Antibody Fv variants against a Bet v I/major latex protein domain-containing protein

Target, from Thalictroideae (possibly one domain of the protein): MAEQKQWKKWQAKLSAKLTGSSTDQIWPLLEDYCNIHKWLQVLDTCYHVEGSPDPGQPGCIRYCSGPAIPVDKDGDTIIWANEKLLIMDPVERYLSYEINENNTGFDNYVATIKVVPGDNDNQNGCEIEWSFVSNPIKGLTLENFVSYIRSNLDTMAKRMEVATQAV

Starting Fv: VH: QVQLVQSGAEVKKPGASVKVSCKAFGYTLTDYFIHWVRQAPGQGLEWVGWINPTNGETNYAQKFQGRVTMTRDTSISTAYMELSRLRSDDTAVYYCARLFVMFVIFDIWGQGTMVTVSS VL: DIQMTQSPSSVSASVGDRVTIACRASESIEPVLNWYQQRPGKAPQLLIYAADLLASGVPSRFSGSGSGTDFTLTINSLQPEDFATYYCQQLAVSPSTFGGGTKLEIK

Modelled complex:
Amino acid sequence: MAEQKQWKKWQAKLSAKLTGSSTDQIWPLLEDYCNIHKWLQVLDTCYHVEGSPDPGQPGCIRYCSGPAIPVDKDGDTIIWANEKLLIMDPVERYLSYEINENNTGFDNYVATIKVVPGDNDNQNGCEIEWSFVSNPIKGLTLENFVSYIRSNLDTMAKRMEVATQAV
Amino acid sequence: QVQLVQSGAEVKKPGASVKVSCKAFGYTLTDYFIHWVRQAPGQGLEWVGWINPTNGETNYAQKFQGRVTMTRDTSISTAYMELSRLRSDDTAVYYCARLFVMFVIFDIWGQGTMVTVSS
Amino acid sequence: DIQMTQSPSSVSASVGDRVTIACRASESIEPVLNWYQQRPGKAPQLLIYAADLLASGVPSRFSGSGSGTDFTLTINSLQPEDFATYYCQQLAVSPSTFGGGTKLEIK
């Protein structure tokens, strides 16, 4: 009975609207692969892993780490992940990456982040689309995980708007 | 260090409104959802709703729909909960709590704000 | 909405006793189940998350177990400071819901 639960992939697609910031302003921020921590509240550090392909090339690995895990009994463990770039397409303005080694329970997580032009109500702006496929993560529901990605996407959009409009 | 500090106790008459504040210290307010939970005297905990401080999106328990409004002012790192058309059974301590999404916990709670509704 | 049922609603026990508190969900919440301790006049404090993982600084006499719909909190060798009310909470789906609480009184 405990093993009858079928393993099933999680997947979703989320978007955030940016007003006043065009695809040409936003895409370069994502293309700068090893600086993603500037845009995500969950990350304190991001750097290119030596020995992997150069930033922007498929196979490039970025090491990302964030705050101490608040429920770890020692209180000293930080969250971290190695994120391997699978596709960087500057023409269509998307990238895809997978999470490899990590201590947060990501399991076969692949994400695609794309910047698209705004619709008729947002002609001077853009949207960021964040989609993923992943195995279930222990201790979470799909709803919990979608909420986590939503939070990251909204912070990314806000920080990028501020950074591109402050100039 | 990291904490949520709420506004002081309030006494209101039936039909009035109350607005409780929750100020974040030691972290960036927009990094976490804020949930609101209340507790009537001698009773259990009751979820009221949440706000995403980044974009202002909210979700309210059905019981409070139409009477509760959650807002935030990111410039002063403060979330708010306003409850209108107060009744005596709205007398409760109102807590704000921060959701740490990756582990699905309320890791930081405010000290609570007593709201007393009396005629 | 997912209904959370706690039992018993209150319990009296002596220092050194073993106390078990049950929490039942109206539908499966996987292991997305938290336990809180609330001392009189204080905000709730997290004890256990994900059904069986102890929060930072929580004594090992506290333990949690269960999955699906049936969960328990156990306190081994009850101490005087354990006088409090205990709540389970599900966060598996919105809206989050709490059990009705169990008041633990020390004899």
């Amino acid at each position: 009975m405990a093993e009858q639960k079928q393993w099933k992939k999680w997947q979703a697609k989320l978007s955030a609207k940016l007003t006043g910031s065009s695809t040409d302003q936003i895409w370069p921020l994502l293309e700068d692969y090893c600086n993603i921590h500037k845009w995500l509240q969950v990350l304190d550090t991001c750097y290119h892993v030596e020995g992997s392909p150069d930033p922007g090339q498929p196979g490039c690995i970025r090491y990302c780490s964030g705050p101490a895990i608040p429920v770890d009994k020692d209180g000293d463990t930080i969250i971290w992940a190695n994120e391997k770039l699978l596709i960087m397409d500057p023409v269509e303005r998307y990238l895809s990456y997978e999470i490899n080694e990590n201590n947060t329970g990501f399991d076969n997580y692949v994400a695609t982040i794309k910047v698209v032009p705004g619709d008729n109500d947002n002609q001077n702006g853009c949207e960021i689309e964040w989609s993923f496929v992943s195995n279930p993560i222990k201790g979470l529901t799909l709803e919990n995980f979608v909420s986590y990605i939503r939070s990251n996407l909204d912070t990314m959009a806000k920080r990028m708007e501020v950074a591109t409009q402050a100039v | 260090q990291v904490q949520l500090v709420q506004s002081g106790a309030e006494v209101k008459k039936p039909g009035a409104s109350v607005k409780v504040s929750c100020k974040a210290f030691g972290y960036t307010l927009t990094d976490y959802f804020i949930h609101w939970v209340r507790q009537a005297p001698g009773q259990g905990l009751e979820w009221v709703g949440w706000i995403n401080p980044t974009n202002g999106e909210t979700n309210y328990a059905q019981k409070f729909q139409g009477r509760v409004t959650m807002t935030r002012d990111t410039s002063i790192s403060t979330a708010y909960m306003e409850l209108s058309r107060l009744r005596s059974d709205d007398t409760a301590v109102y807590y704000c709590a921060r959701l740490f999404v990756m582990f699905v916990i309320f890791d930081i709670w405010g000290q609570g704000t007593m709201v007393t509704v009396s005629s | 909405d997912i209904q959370m049922t706690q039992s018993p609603s209150s319990v009296s026990a002596s220092v050194g006793d073993r106390v078990t508190i049950a929490c039942r969900a109206s539908e499966s919440i996987e292991p997305v189940l938290n336990w809180y301790q609330q001392r009189p006049g204080k905000a709730p404090q997290l004890l256990i998350y994900a059904a069986d993982l102890l929060a930072s600084g929580v004594p090992s006499r506290f333990s949690g177990s269960g999955s699906g719909t049936d969960f328990t909190l156990t306190i081994n060798s009850l101490q005087p400071e354990d006088f409090a009310t205990y709540y389970c909470q599900q966060l598996a789906v919105s809206p989050s819901t709490f059990g009705g609480g169990t008041k633990l009184e020390i004899k």

The site combined a helical face (Asn144, Ser147, Tyr148, Ser151), a hydrophobic patch (Ile69, Val71, Ile79, Phe106) and a loop running from Ile137 to Thr141. Antibody residues are labelled VH or VL, and all others belong to the target. Numbering is sequential along each chain. All structures and outcomes were computed, and none was measured.

1. The first variant changed VH Met102 to Leu, VL Leu91 to Pro and VL Ala92 to Asp. The methionine had packed against Phe106 and Tyr148, while the two VL backbones had hydrogen-bonded to Asn144 and Thr141, respectively. It ranked far lower than the starting Fv, which remained the current lead. No reliable pose emerged. Proline may have distorted CDR-L3, but the edits could not be separated.

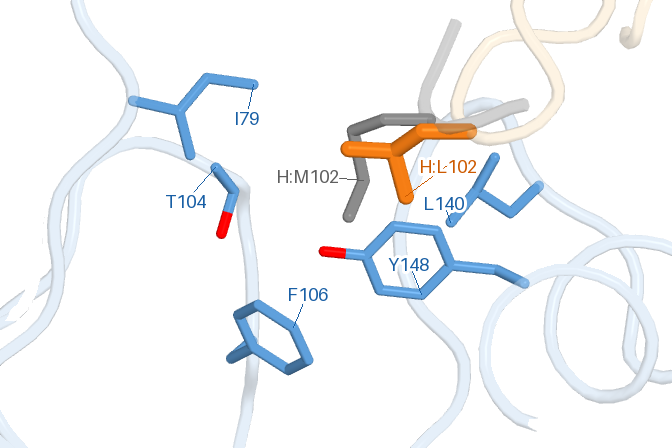
VH Met102 to Leu, with the old side chain gray, the new one orange and target residues, including Phe106 and Tyr148, blue. Dashes in these pictures mark polar contacts in a single prediction; the description keeps to bonds found in a majority of the models.

2. VH Asn55 to His, VH Met102 to His and VL Ala92 to Tyr came together. VH Asn55 had hydrogen-bonded to Asp154, the methionine had met Phe106 and Tyr148, and the alanine backbone had bonded to Thr141. A large predicted loss followed, with the docking uncertain. Polar histidine in a hydrophobic patch or bulky tyrosine beside the target loop could each have contributed.

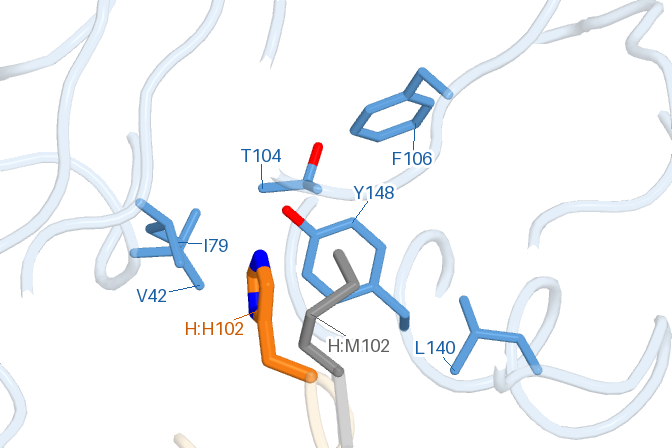
VH Met102 to His, shown with Ile79, Phe106, Leu140 and Tyr148.

3. This variant combined VH Asp31 to Tyr, VL Glu30 to Trp and VL Ala92 to Asn. The aspartate had touched Gln41 and formed a salt bridge with Arg159, the glutamate had no steady partner, and the alanine backbone had bonded to Thr141. It ranked much lower and could not be placed reliably. The larger side chains may have crowded the interface.

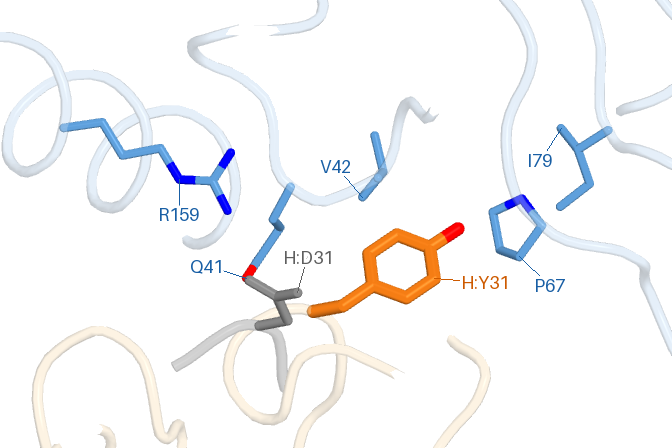
VH Asp31 to Tyr, shown with Gln41, Val42 and Arg159.

4. The edits were VH Asp31 to Gln, VH Phe100 to Leu and VH Phe103 to Lys. The aspartate had contacted Gln41 and Arg159, VH Phe100 had rested on Pro70, and VH Phe103 had covered Ile69 and Val71. The predicted loss was large, and no dependable pose remained. Charged lysine facing two aliphatic side chains was a plausible cause, though it was not tested alone.

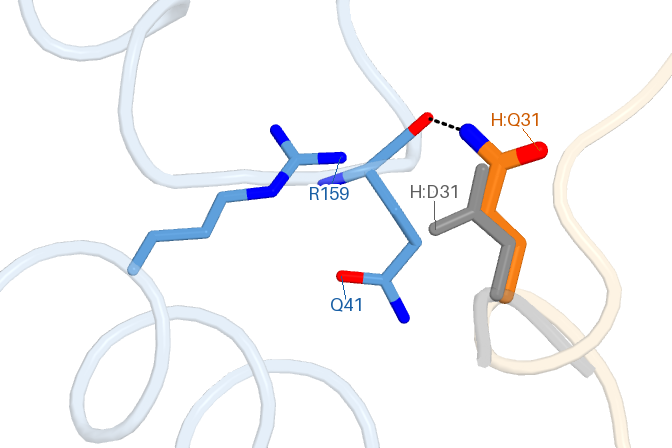
VH Asp31 to Gln, shown with Gln41 and Arg159.

5. VL Val32 to Leu altered a CDR-L1 residue that had packed against Leu140. This single edit ranked far below the current lead. Its contacts could not be assigned, but since both residues are hydrophobic, leucine's longer reach or different branching was the likely difficulty.

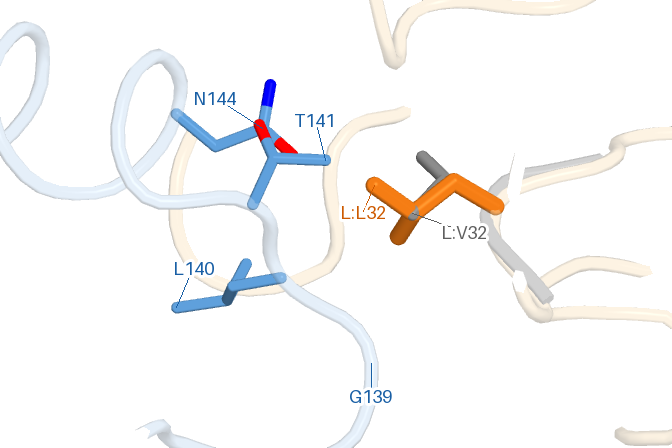
VL Val32 to Leu, laid onto the earlier design's pose beside Gly139, Leu140, Thr141 and Asn144.

6. VL Val32 to Ile added one carbon at the same Leu140 contact while keeping valine's beta branching. The variant ranked lower, again without a trustworthy pose. Together with the leucine result, this suggested little spare room against the target loop.

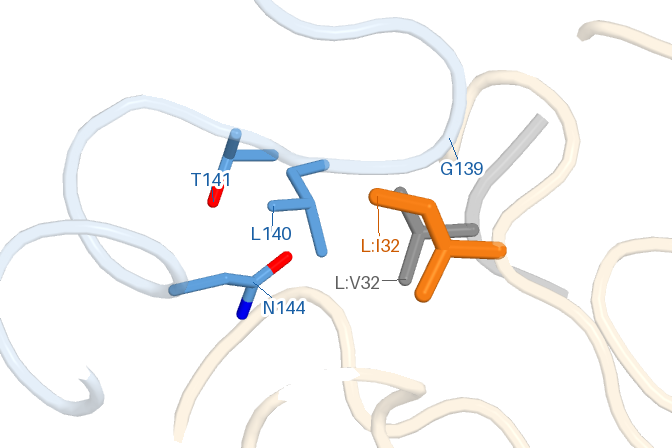
VL Val32 to Ile, shown with Gly139, Leu140, Thr141 and Asn144.

7. VH Asp107 to Tyr was joined by VL Val32 to Leu and VL Leu91 to Glu. The old residues had, in order, grazed Pro70, leaned on Leu140 and made a backbone hydrogen bond to Asn144. The result was a large predicted loss with no settled binding mode. The leucine edit had caused such a loss alone, so little could be inferred about the other two.

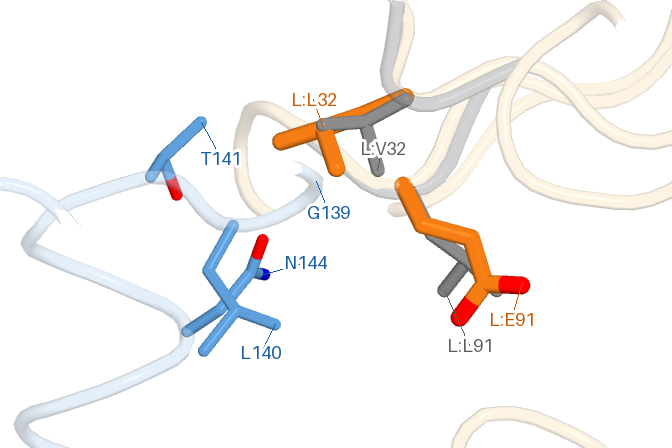
VL Val32 to Leu and VL Leu91 to Glu, laid onto the earlier design's pose with Leu140 and Asn144.

8. VH Asp31 to Asn removed the charge from the CDR-H1 residue that had touched Gln41 and paired with Arg159. The variant ranked higher and became the current lead. Asparagine kept the Gln41 contact but lost the salt bridge, so the contacts did not explain the gain. A neutral amide may have been cheaper to shield from water.

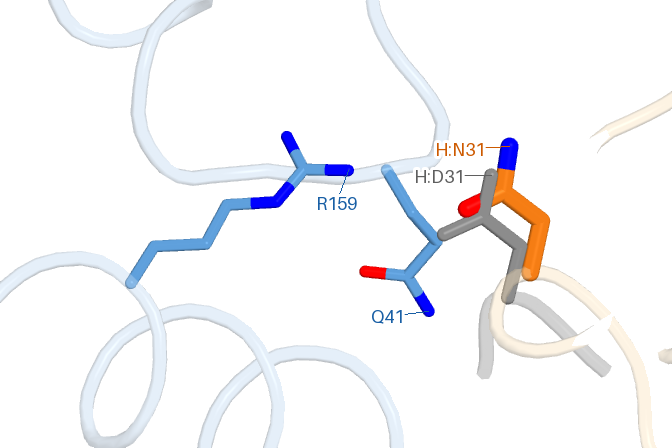
VH Asp31 to Asn, shown with Gln41 and Arg159.

9. With VH Asn31 now in place, VL Val32 to Ile was repeated at the Leu140 contact. It ranked far lower, and its pose was unresolved. The preference for valine thus held in both backgrounds, consistent with a tight local fit.

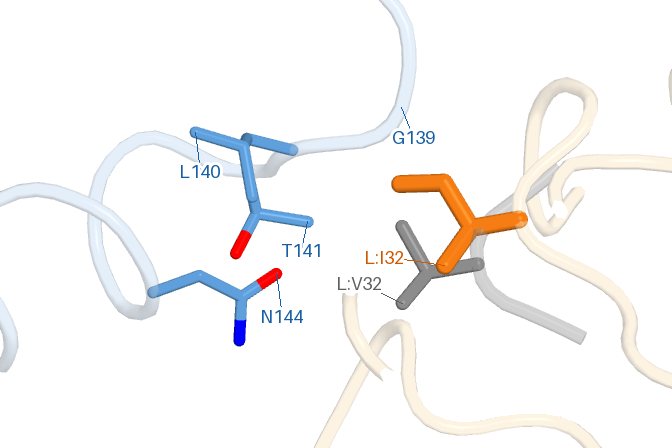
VL Val32 to Ile, with Gly139, Leu140, Thr141 and Asn144 drawn.

10. VL Ala92 to Asp was made alone, where the alanine backbone had hydrogen-bonded to Thr141. A large predicted loss resulted, leaving no credible pose. Even a backbone contact can restrict the side chain, and added bulk or charge probably disturbed this close approach. The edit could have been enough to account for variant 1.

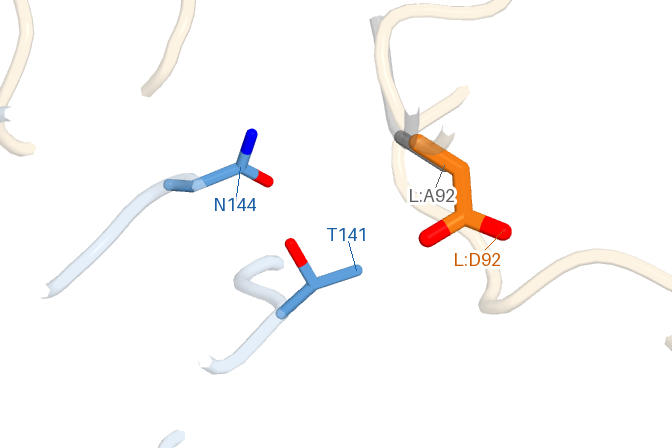
VL Ala92 to Asp, shown with Thr141 and Asn144.

11. VL Ser56 to Asn changed a CDR-L2 residue that had touched Val71 and hydrogen-bonded to the backbone of Asp72. The ranking was essentially unchanged, and the edit was not kept. Asparagine retained only the Val71 contact, suggesting that the hydrogen bond contributed little.

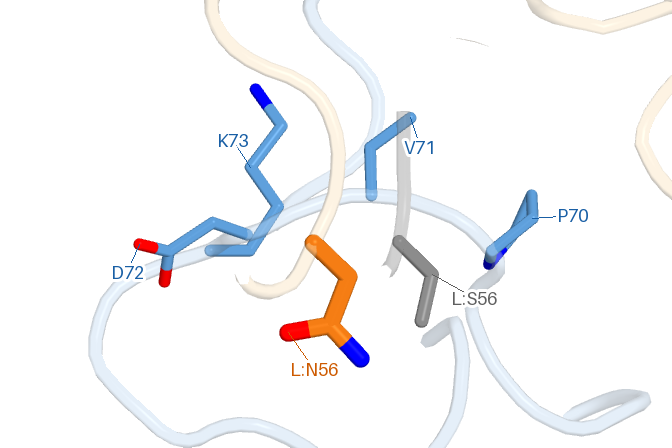
VL Ser56 to Asn, shown with Pro70, Val71, Asp72 and Lys73.

12. VH Val101 to Gln replaced a CDR-H3 residue that had lain against Tyr148. A large predicted gain made this the current lead. Glutamine preserved that packing and added hydrogen bonds to Ser147 and Ser151, probably because its longer side chain brought an amide within reach of hydroxyls one helical turn apart. Elsewhere, VH Phe100 gained contact with Pro67, and VL Glu30 with Thr141.

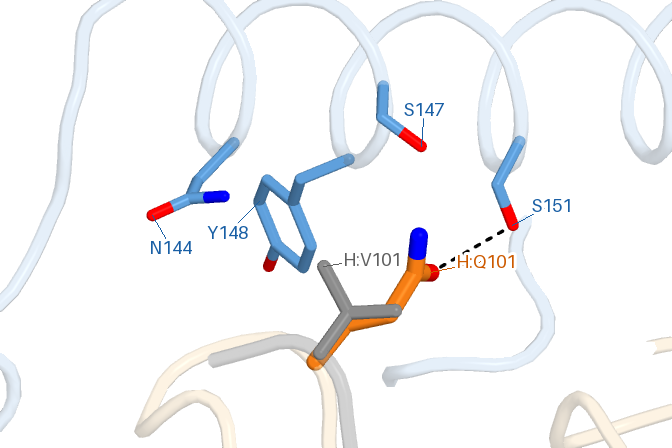
VH Val101 to Gln, shown with Asn144, Ser147, Tyr148 and Ser151.

13. VL Ala50 to Ser added a hydroxyl to a CDR-L2 residue that had only brushed Gly139. The variant ranked about level with the current lead and was set aside. Serine made the same faint contact, its hydroxyl apparently finding no partner. VH Phe100 also reached Ile79, without evident benefit.

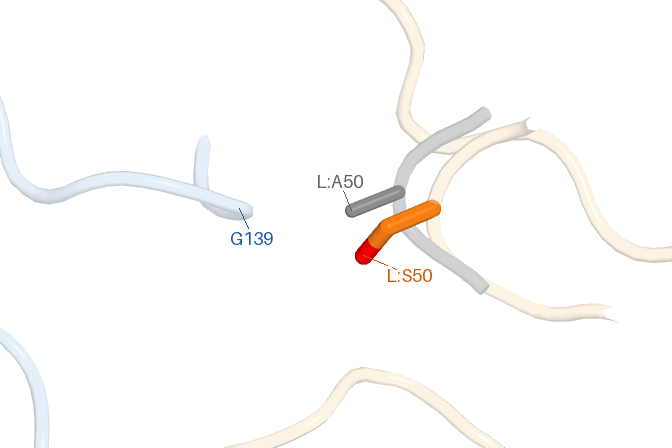
VL Ala50 to Ser, shown with Gly139.

14. This variant carried VH Met102 to Leu, VL Leu91 to Met and VL Val93 to Ser. VH Met102 had sat among Thr104, Phe106 and Tyr148, the VL Leu91 backbone had bonded to Asn144, and VL Val93 had lacked a stable contact. There was no clear predicted gain or loss, so the current lead stood. The first two positions kept their contacts, as might be expected of conservative replacements. The new serine grazed Glu143, and VL Ser56 lost its bond to Asp72.

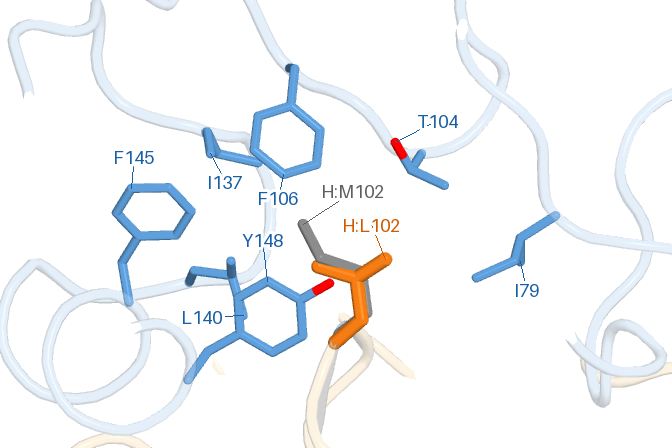
VH Met102 to Leu, shown with Thr104, Phe106, Phe145 and Tyr148.

15. VH Gln101 to Asn, VH Phe103 to Tyr and VL Val32 to Ala were combined. The glutamine had engaged Ser147, Ser151 and Tyr148, the phenylalanine Ile69 and Val71, and the valine Leu140. The variant ranked lower. Asparagine stayed on Tyr148 but lost the serine bonds, tyrosine kept the phenylalanine's partners, and alanine only skimmed Gly139, Thr141 and Asn144. VH Met102 traded Phe106 for Ile79, while Thr141 lost VL Glu30 and bonded to the VL Ala92 backbone. The shortened side chains were plausible causes, but neither was isolated.

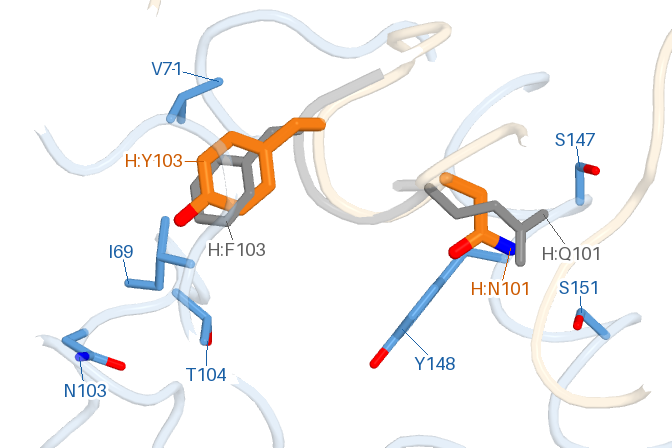
VH Phe103 to Tyr and VH Gln101 to Asn, shown with Ile69, Val71, Ser147, Tyr148 and Ser151.

16. VH Met102 to Leu was made on its own, at the position contacting Thr104, Phe106 and Tyr148. The ranking hardly moved, and methionine was retained. Leucine met the same residues, suggesting that the patch accepted either hydrophobic side chain and that the loss in variant 1 came from its VL edits.

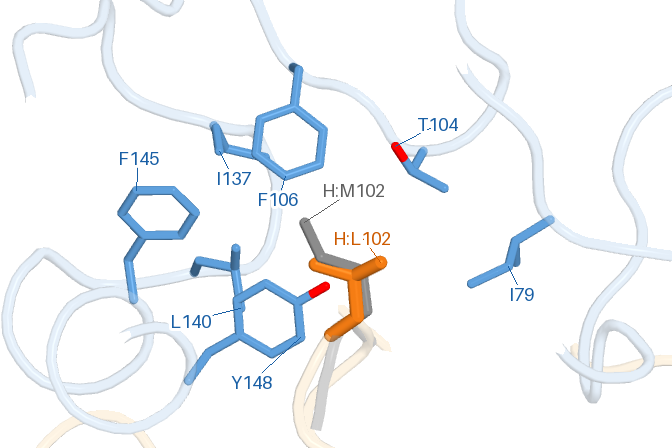
VH Met102 to Leu, with Thr104, Phe106, Leu140 and Tyr148 drawn.

17. The edits were VH Phe100 to Ile, VL Pro31 to Asp and VL Leu91 to Met. The phenylalanine had rested on Pro67 and Pro70, the VL proline had no lasting contact, and the leucine backbone had bonded to Asn144. The variant ranked higher and became the current lead. Isoleucine packed against Ile69, methionine kept the backbone bond, and aspartate formed a salt bridge with Lys138 and a hydrogen bond to the Gly139 backbone. VH Met102 gained Leu140 and Phe145 while ceding Thr104 to VH Phe103. VH Ile105 left Pro70, and VL Glu30 left Thr141. The new charge pair, the repacking or both may have produced the gain.

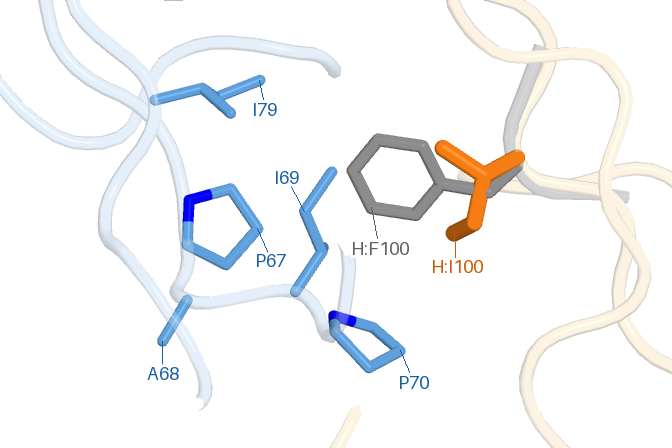
VH Phe100 to Ile, shown with Pro67, Ile69, Pro70 and Ile79.

Variant 17 was the best overall and ranked far higher than the start, with a confidently predicted interface. It carried VH Asp31 to Asn, VH Phe100 to Ile, VH Val101 to Gln, VL Pro31 to Asp and VL Leu91 to Met.

Final Fv: VH: QVQLVQSGAEVKKPGASVKVSCKAFGYTLTNYFIHWVRQAPGQGLEWVGWINPTNGETNYAQKFQGRVTMTRDTSISTAYMELSRLRSDDTAVYYCARLIQMFVIFDIWGQGTMVTVSS VL: DIQMTQSPSSVSASVGDRVTIACRASESIEDVLNWYQQRPGKAPQLLIYAADLLASGVPSRFSGSGSGTDFTLTINSLQPEDFATYYCQQMAVSPSTFGGGTKLEIK

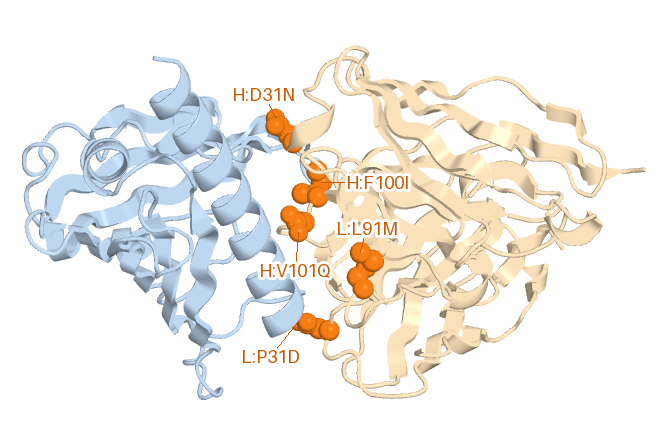
The final complex, with the target pale blue, the Fv pale orange and side chains that differ from the start as orange spheres.

The predictions favored a mostly hydrophobic CDR-H3 with one long polar side chain. VH Gln101, the largest isolated gain, reached Ser147 and Ser151 while lying on Tyr148. Methionine or leucine suited VH 102 against Phe106 and Tyr148, and an aromatic ring at VH 103 covered Ile69 and Val71. Neutral asparagine was preferred over aspartate at VH 31. VH Ile100, VL Met91 and an acidic VL Asp31 facing Lys138 were favored as a set.

Beside Leu140 and Thr141, the predictions favored keeping side chains small, with valine at VL 32 and alanine at VL 92. The clearest edits to avoid were leucine or isoleucine at VL 32 and aspartate at VL 92. Histidine at VH 102, lysine at VH 103 and a shorter amide at VH 101 also looked unfavorable, although each was seen only alongside other edits.